Interviewer: What is the target, and where does the binder sit?

Designer: It is a DinB-like domain-containing protein from Bacteroidota, possibly just one domain of it. The binder, an antibody Fv, sits against a mostly helical surface and nearby loops. All structures and binding outcomes here are computed, and none are measured.

Interviewer: The target sequence is: MNKNEIITNLNTEHSAFWDTAIHLPNVNLSINGKWSVTQNVEHINIALSRVNNYLALPKSTIKSNFGLSERASTSNETVIKMFKNALKNGAKAMGLFIPELDLNANIDVLVNQGKGLLEELISNLQNWSEEEFEIYNCPHPVLGKFTVREILYFTIYHVQHHNETIKKMM

The starting antibody is: VH: QVQLVQSGAEVKKPGSSVKVSCKTSGGSIDRVWINWVRQAPGQGPEWMGRVYLSHGFKNYAQKFQGRITITADKSTSTAYMELSSLTSEDTAIYYCAREDRVNSAGLFNYWGQGTLVTVSS VL: QSVLTQPPSASGTPGQRVTISCSGSSSNIGGHLINWYQHLPGTAPKLLMSSDGKRASGVPARFSGSKSGTSASLAISGLRSEDEADYYCASFDFFSLTSVFGGGTKLTVL

A model of the two together, with the target as the first chain:
């Protein structure tokens, strides 16, 4: 996917996730140790914030701390397969990416925060060329070193994955 | 010019709460994060948490999780930090610091004057 | 305790070069952004250096920063009496989305 297609999919998939979340009942209910709807929304907000922090870095800082990619980006389908294989092998959210259970969480506030974080992400992409999506390493805590394009593929699929998770709570 | 102005010094009893304000002016509030950092006597600075001023998204240092609440009021360009269950170990100068997101993630460009919070019985 | 380790003090005479170290684990420094702050008594802290070695606006060129492996350094060449201050390294952890400060170094100009 090119930059414009990535932006379109980011908007479409996050909007679908938020639309699902605001129409579910009992959004703070956690059953059998599974995350609540609001916990899923908070987890996505944490993930978006991490991507934003990376995209806002000076390119020289990225190069010095994470290096340059030695390979071209793999396909969107391959990134999805890598994530699915990690989940199959027991990968779970890491420490600070685990959302707190808050029985008084407001789903509309959390969704509004998510919309702001996605707006920031898309705005940050204005400072990134198609070529730069291939050049820089972006570390993923579970999957290792990705290109920026691959992190964006992951970000699109990650919200789709959590949308399917909360749909099972209907 | 960008400024951060904090609320005045406070004296608190153990077990109570304190709420410190931080108003920013002299710049755009778009993509501004307000960070809270404290420094106790004889100790180094300690990052407590941050809040995205426009939307209220926040995260906290693990040490303060459960005692800290950081909020934002976009309409007044003000962030708040509330720390509960105070002990004498919470006696410190509390700073707010502004993080302007572009090319500055994790960089505290502008600081408030500090707020002394004294916890004594 | 601080995750970043700094010497508690450093000293030099005017005109000398002084280096202040900041040490961490590979999980702290190797994947983190390291920044430097100056703190004069009675004032708010001031940003000196970003992790790419760029000086903040108004910081003299005699201040420089470097990072290697699990360590970072702030160097002050041509030391002046006005450089007497506390100096802090700080890191931004990309995975935890948190910031951590070193314990600080009190610089004395003899």
């Amino acid at each position: 996917m090119n930059k414009n297609e990535i932006i379109t999919n980011l908007n479409t998939e996050h909007s679908a996730f938020w639309d699902t979340a605001i129409h579910l009942p009992n959004v703070n209910l956690s059953i059998n140790g599974k995350w609540s709807v609001t916990q899923n929304v908070e987890h996505i907000n944490i993930a978006l914030s991490r991507v934003n922090n990376y995209l806002a870095l000076p390119k020289s800082t990225i190069k010095s701390n994470f290096g340059l990619s030695e390979r071209a980006s793999t396909s969107n389908e391959t990134v999805i397969k890598m994530f699915k294989n990690a989940l199959k092998n027991g990968a779970k959210a890491m420490g600070l990416f685990i959302p707190e259970l808050d029985l008084n969480a407001n789903i509309d506030v959390l969704v509004n925060q998510g919309k702001g974080l996605l707006e920031e992400l898309i705005s940050n992409l204005q400072n990134w060329s198609e070529e730069e999506f291939e050049i820089y390493n972006c570390p993923h805590p579970v999957l290792g070193k990705f290109t920026v394009r691959e992190i964006l593929y992951f970000t699109i699929y990650h919200v789709q994955h959590h949308n399917e998770t909360i749909k099972k709570m209907m | 010019q960008v400024q951060l102005v904090q609320s005045g010094a406070e004296v608190k009893k153990p077990g109570s709460s304190v709420k410190v304000s931080c108003k920013t002016s002299g710049g755009s509030i778009d993509r501004v994060w307000i960070n809270w950092v404290r420094q106790a006597p004889g100790q180094g600075p300690e990052w407590m948490g941050r809040v995205y001023l426009s939307h209220g998204f926040k995260n906290y240092a693990q040490k303060f999780q459960g005692r800290i609440t950081i909020t934002a009021d976009k309409s007044t360009s003000t962030a708040y930090m509330e720390l509960s269950s105070l002990t004498s170990e919470d006696t410190a100068i509390y700073y707010c610091a502004r993080e302007d997101r572009v090319n500055s993630a994790g960089l505290f460009n502008y600081w408030g004057q500090g707020t002394l919070v004294t916890v004594s019985s | 305790q601080s995750v970043l380790t700094q010497p508690p003090s450093a000293s030099g005479t005017p005109g000398q070069r002084v280096t202040i170290s900041c040490s961490g684990s590979s999980s702290n420094i190797g994947g983190h952004l390291i920044n430097w702050y100056q703190h004069l008594p009675g004032t708010a802290p001031k940003l000196l250096m970003s992790s790419d070695g760029k000086r903040a606006s108004g910081v003299p060129a005699r201040f420089s920063g470097s990072k290697s492996g699990t360590s970072a350094s702030l160097a002050i060449s041509g030391l002046r009496s006005e450089d007497e201050a506390d100096y802090y390294c700080a890191s931004f952890d990309f995975f935890s989305l948190t910031s951590v400060f070193g314990g600080g170094t009190k610089l004395t100009v003899l």

How are the residues labelled?

Designer: H: marks the heavy chain and L: the light chain, while residues without a prefix belong to the target. Numbering is sequential along each chain. Each trial is compared with the reference, meaning the best design so far.

Interviewer: The first trial is H:R31Q + H:R101L. Which way does binding move?

Designer: Sharply downward, by prediction. H:Arg31 in CDR-H1 hydrogen-bonds to Ser123, and H:Arg101 in CDR-H3 grazes Ala56, Glu120 and Asn124. The variant has no reliable placement on the target. Removing both positive charges near the acidic Glu120 may hurt, but the substitutions cannot be judged separately.

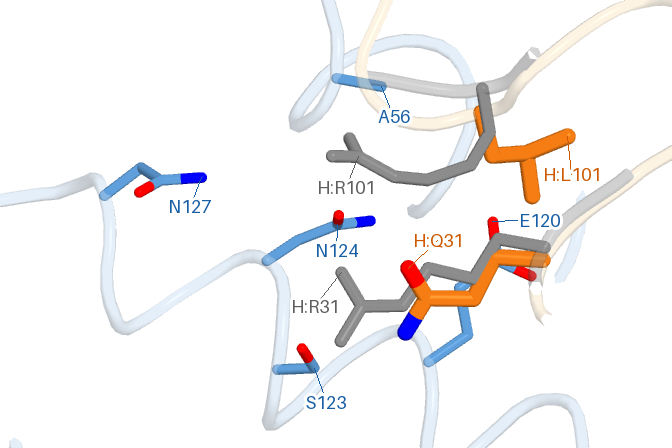
H:R31Q + H:R101L laid onto the earlier pose near Glu120, Ser123 and Asn124, with old side chains gray, new ones orange and target residues blue. Each close-up shows one of several predicted models, with close polar atoms joined by dashes; the text counts only contacts that most of the models share.

Interviewer: What does H:N103Y do to complex formation?

Designer: It is predicted to disfavour it strongly. H:Asn103 in CDR-H3 forms a backbone-to-backbone hydrogen bond with Ala56, whereas the tyrosine variant cannot be placed with confidence. Tyrosine has the same backbone groups, so I suspect its bulk or its effect on loop shape.

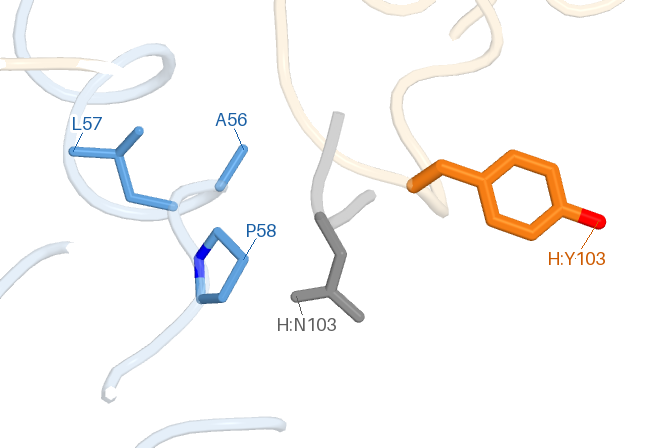
H:N103Y beside Ala56, Leu57 and Pro58.

Interviewer: Consider H:H55K + L:F95L. Does it raise, lower or preserve binding?

Designer: It lowers predicted binding greatly. H:His55 in CDR-H2 rests against Gln113 and Gly116, and L:Phe95 in CDR-L3 against Pro139 and Pro141. Flat rings suit exposed glycine and proline surfaces, and both rings go here. No dependable pose remains to show which loss matters more.

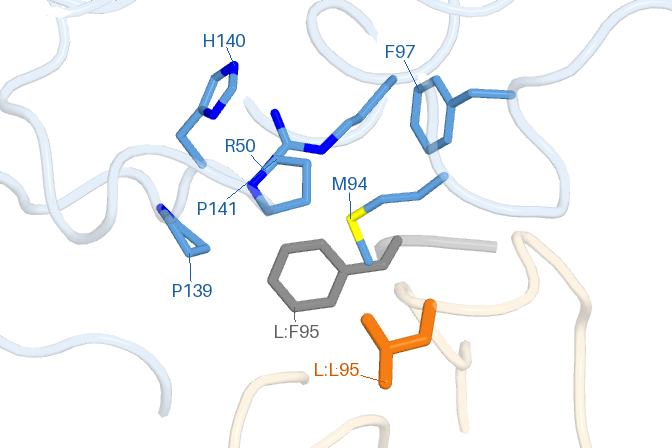
L:F95L laid onto the earlier pose near Pro139, His140 and Pro141.

Interviewer: With H:F57D + L:G31N, is binding diminished or enhanced?

Designer: Severely diminished, according to the prediction, and the pose becomes uncertain. H:Phe57 in CDR-H2 nestles among Asn45, Ile46, Ser49, Gln113 and Leu117, while L:Gly31 in CDR-L1 only brushes Phe66. A charged aspartate against isoleucine and leucine is the likelier problem, although the light-chain substitution could contribute.

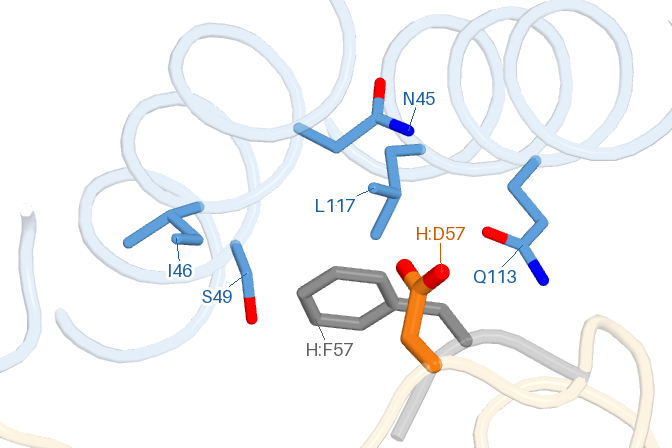
H:F57D with Asn45, Ile46, Ser49, Gln113 and Leu117.

Interviewer: Is H:R101N predicted to strengthen or weaken binding?

Designer: To strengthen it, so this becomes the reference. Where the arginine only skimmed the target, asparagine hydrogen-bonds to Glu120. In CDR-H2, H:Arg50 gains a hydrogen bond to Asn53, H:Tyr52 gains one to Glu120, and H:His55 reaches Leu117, though L:Leu33 loses touch with Thr61. The shorter polar side chain may let its neighbours settle closer.

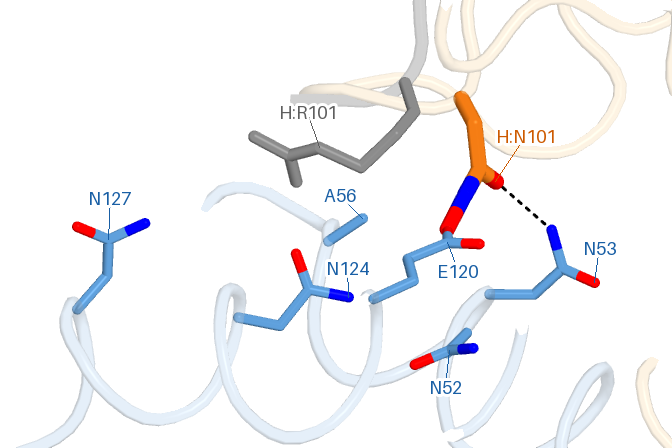
H:R101N near Asn53, Ala56, Glu120 and Asn124.

Interviewer: Is H:Y52W + H:G106H a stronger or weaker binder than the reference?

Designer: Far weaker in the prediction, with no trustworthy pose. H:Tyr52 both lies against Glu120 and hydrogen-bonds to it, and tryptophan is larger and lacks the hydroxyl. H:Gly106 in CDR-H3 has no lasting target contact, but histidine there could crowd or reshape the loop. Either might be responsible.

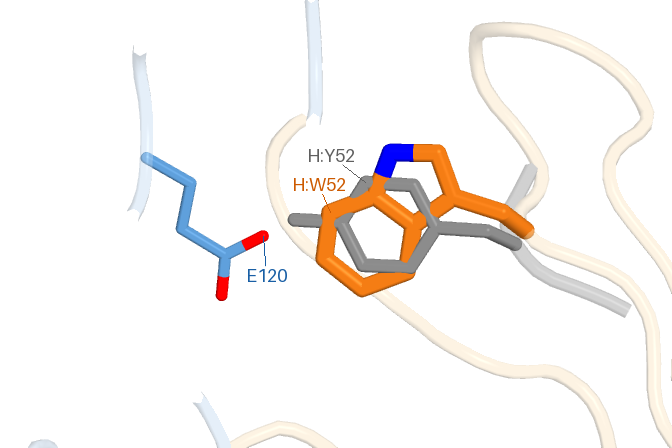
H:Y52W laid onto the earlier pose beside Glu120.

Interviewer: In which direction does L:G30N take binding?

Designer: Predicted binding improves, and the substitution is carried forward. L:Gly30 in CDR-L1 lightly touches Phe66, while the asparagine holds no persistent target contact. Elsewhere, H:Arg31 comes to rest against Glu120. These contacts do not really explain the gain.

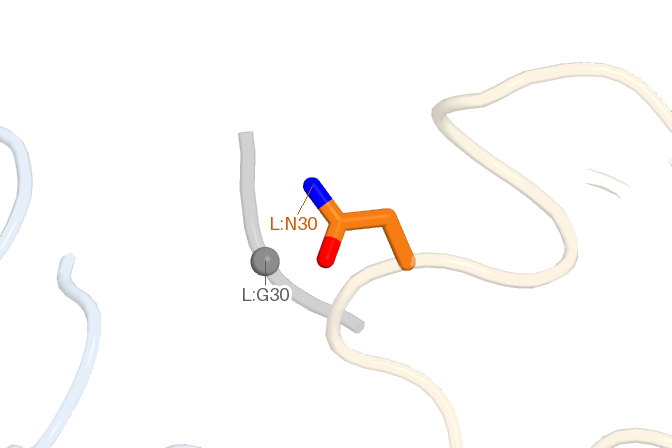
L:G30N with the old binder laid onto the new pose, and no target residue near enough to be drawn.

Interviewer: How does H:N101L + H:G106H affect complex formation?

Designer: It is predicted to be disfavoured. In this reference, H:Asn101 hydrogen-bonds to Asn53 and Glu120. Leucine cannot do that and leans on Ala56 instead. H:His106 newly contacts Asn53 and bonds to its backbone, while H:Arg31 bonds to Ser123 and L:Asp52 to Ser60.

However, the hydrogen bonds from H:Asn103 to Ala56 and from L:Ser51 to Asn65 disappear, as does the contact of L:Leu97 with Ser49. The new interactions apparently fail to compensate. Since His106 allows a pose here, tryptophan looks more suspect in the earlier pairing, though the backgrounds differ.

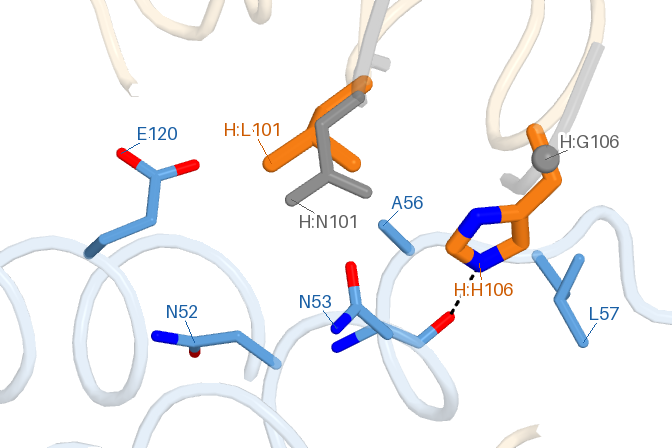
H:N101L + H:G106H near Asn53, Ala56 and Glu120.

Interviewer: Take H:W33Y + L:F94L. Is binding raised, lowered or preserved?

Designer: Raised, the prediction says, and both substitutions join the reference. H:Trp33 in CDR-H1 sits at the fringe of Ser49 and Asn53, whereas tyrosine hydrogen-bonds to Ser49. In CDR-L3, L:Leu94 keeps the phenylalanine's contacts with Asn53 and Phe66 but gives up Tyr54 and Leu57, and L:Leu97 now meets Asn53. A hydroxyl suits that serine, but this trial alone cannot assign the credit.

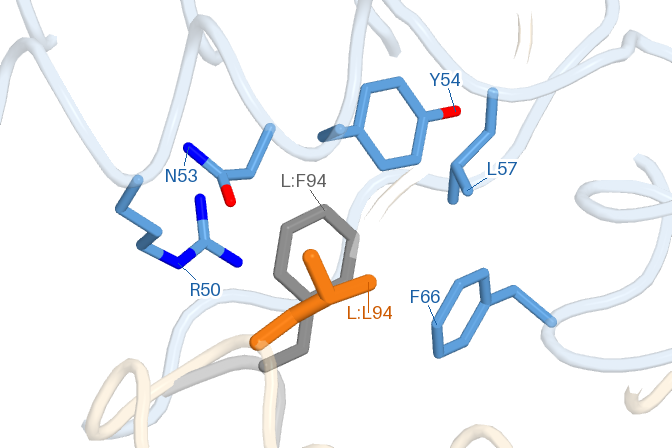
L:F94L with Asn53, Tyr54, Leu57 and Phe66.

Interviewer: Does L:F92T enhance or diminish binding?

Designer: Predicted binding is diminished. L:Phe92 in CDR-L3 lies against Asn53, and the smaller threonine makes no stable contact. The pose shifts: H:Arg31 engages Ser123 and H:His55 bonds to Glu120, but His55 leaves Gln113, and the bonds from H:Tyr33 to Ser49 and H:Tyr52 to Glu120 break. I infer that this ring helps position the whole antibody.

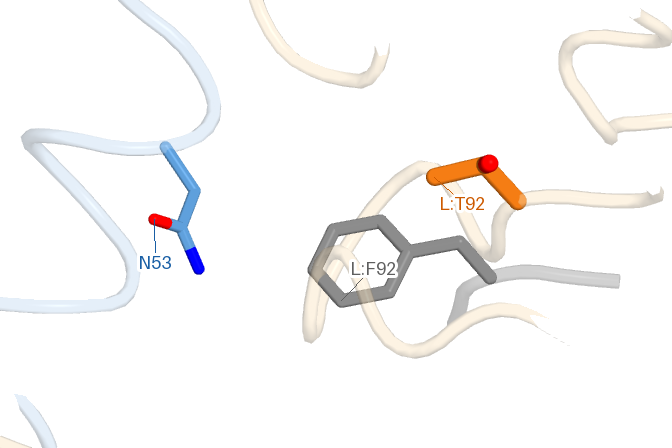
L:F92T beside Asn53.

Interviewer: Would H:N101R + L:L94F strengthen or weaken binding?

Designer: Neither; predicted binding stays about the same, and the reference stands. H:Asn101 is only loosely in contact by now, while the restored arginine contacts and hydrogen-bonds to Asn53 and forms a salt bridge with Glu120. L:Phe94 touches Asn53 and Phe66, just as leucine does. H:Ala105 gains contact and a backbone bond with Ala56, L:Asp52 switches its bond from Thr61 to Ser60, and L:Leu97 leaves Asn53.

Asparagine's earlier advantage may therefore depend on its surroundings. The result also hints that H:Tyr33 drives the gain it shares with L:Leu94, though these two reversions could be offsetting each other.

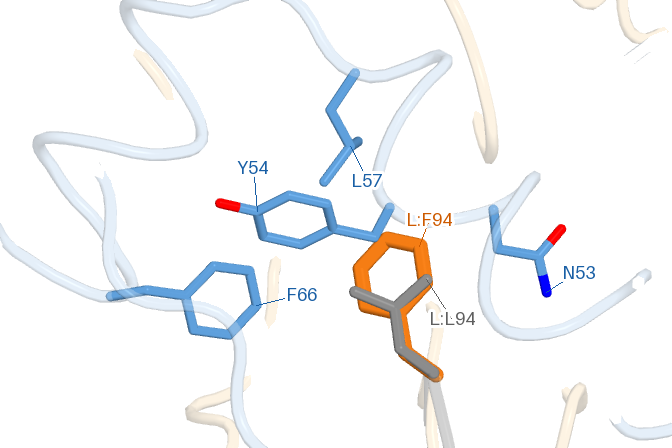
L:L94F with Asn53, Tyr54, Leu57 and Phe66.

Interviewer: Is H:A105F stronger or weaker than the reference?

Designer: Weaker, as modelled. Phenylalanine at this CDR-H3 position touches Asn53, as alanine does. Yet H:Arg50 loses its bond to Asn53, H:Ser104 loses its backbone bond to Ala56, and L:Leu97 parts from Asn53. The ring probably crowds a closely fitted spot.

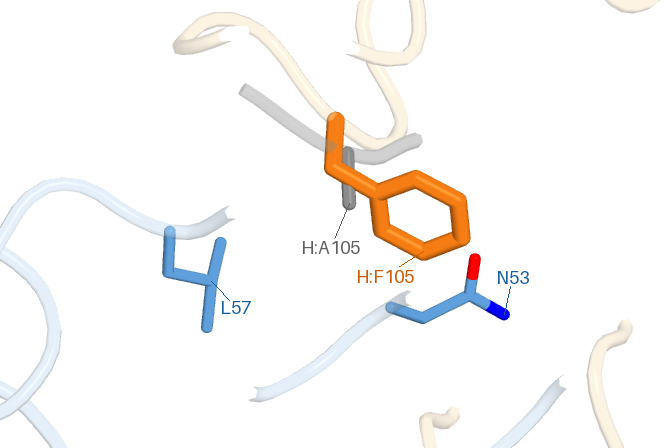
H:A105F near Asn53 and Leu57.

Interviewer: Which way does binding go with H:A105Q?

Designer: It is predicted to deteriorate. Glutamine contacts Leu57 in place of Asn53, and both H:Asn103 and H:Ser104 lose their backbone bonds to Ala56. An aromatic and a polar replacement each disturb that pairing, which suggests that size is the problem.

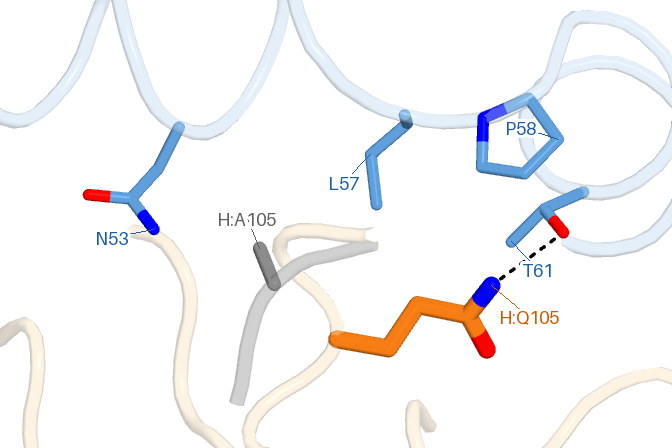
H:A105Q near Asn53, Leu57, Pro58 and Thr61.

Interviewer: What is the effect of H:N101G + H:S104K on complex formation?

Designer: It is predicted to be strongly disfavoured. Glycine at 101 still grazes Ala56 and now Asn124, but loses asparagine's light contact with Asn52, Asn53 and Glu120. H:Lys104 keeps serine's backbone bond to Ala56. H:Arg31 engages Ser123 and L:Asp52 bonds to Ser60, while H:His55 leaves Gln113 and H:Ala105 leaves Asn53. Glycine may loosen CDR-H3, but the contacts hardly account for so large a drop.

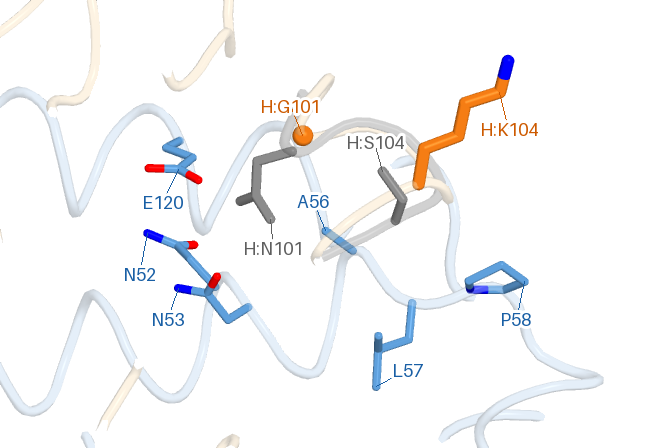
H:N101G + H:S104K near Asn53, Ala56, Pro58 and Glu120.

Interviewer: Which design is best overall?

Designer: The one carrying H:W33Y + H:R101N + L:G30N + L:F94L. It is predicted to bind far better than the start, with a confidently modelled interface. Its sequence is: VH: QVQLVQSGAEVKKPGSSVKVSCKTSGGSIDRVYINWVRQAPGQGPEWMGRVYLSHGFKNYAQKFQGRITITADKSTSTAYMELSSLTSEDTAIYYCAREDNVNSAGLFNYWGQGTLVTVSS VL: QSVLTQPPSASGTPGQRVTISCSGSSSNINGHLINWYQHLPGTAPKLLMSSDGKRASGVPARFSGSKSGTSASLAISGLRSEDEADYYCASFDLFSLTSVFGGGTKLTVL

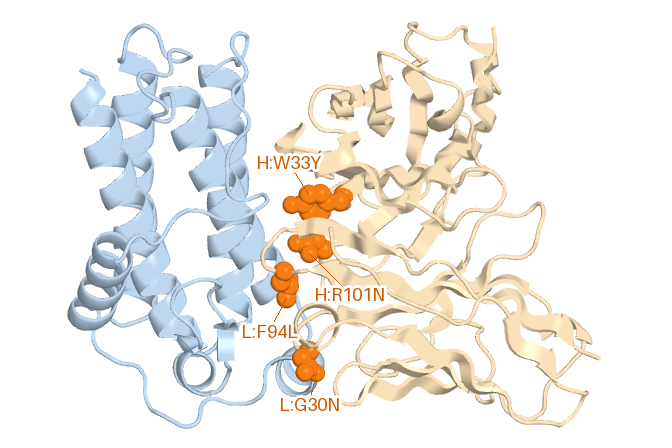
The whole final complex, with the target pale blue, the binder pale orange and side chains that differ from the start as orange spheres.

Interviewer: So what does this target want from a binder?

Designer: The predictions favour a close fit around Asn53, with an aromatic ring at L:92, a small side chain at H:105 and a hydrogen bond from H:Arg50. L:94 appears to accept leucine or phenylalanine. Alongside, H:Asn103 and H:Ser104 pair with the backbone of Ala56.

They also favour tyrosines at H:33 and H:52 for hydrogen bonds to Ser49 and Glu120, asparagine or arginine at H:101, and asparagine at L:30 for reasons that remain unclear. The rings of H:Phe57 over Ile46 and Leu117, H:His55 over Gly116 and L:Phe95 over the prolines look worth keeping, although each is changed only alongside another substitution.

The predictions argue against bulk at H:103 or H:105 and against shrinking L:Phe92. More tentatively, they discourage charge at H:57, tryptophan at H:52, histidine at H:106, and leucine or glycine at H:101.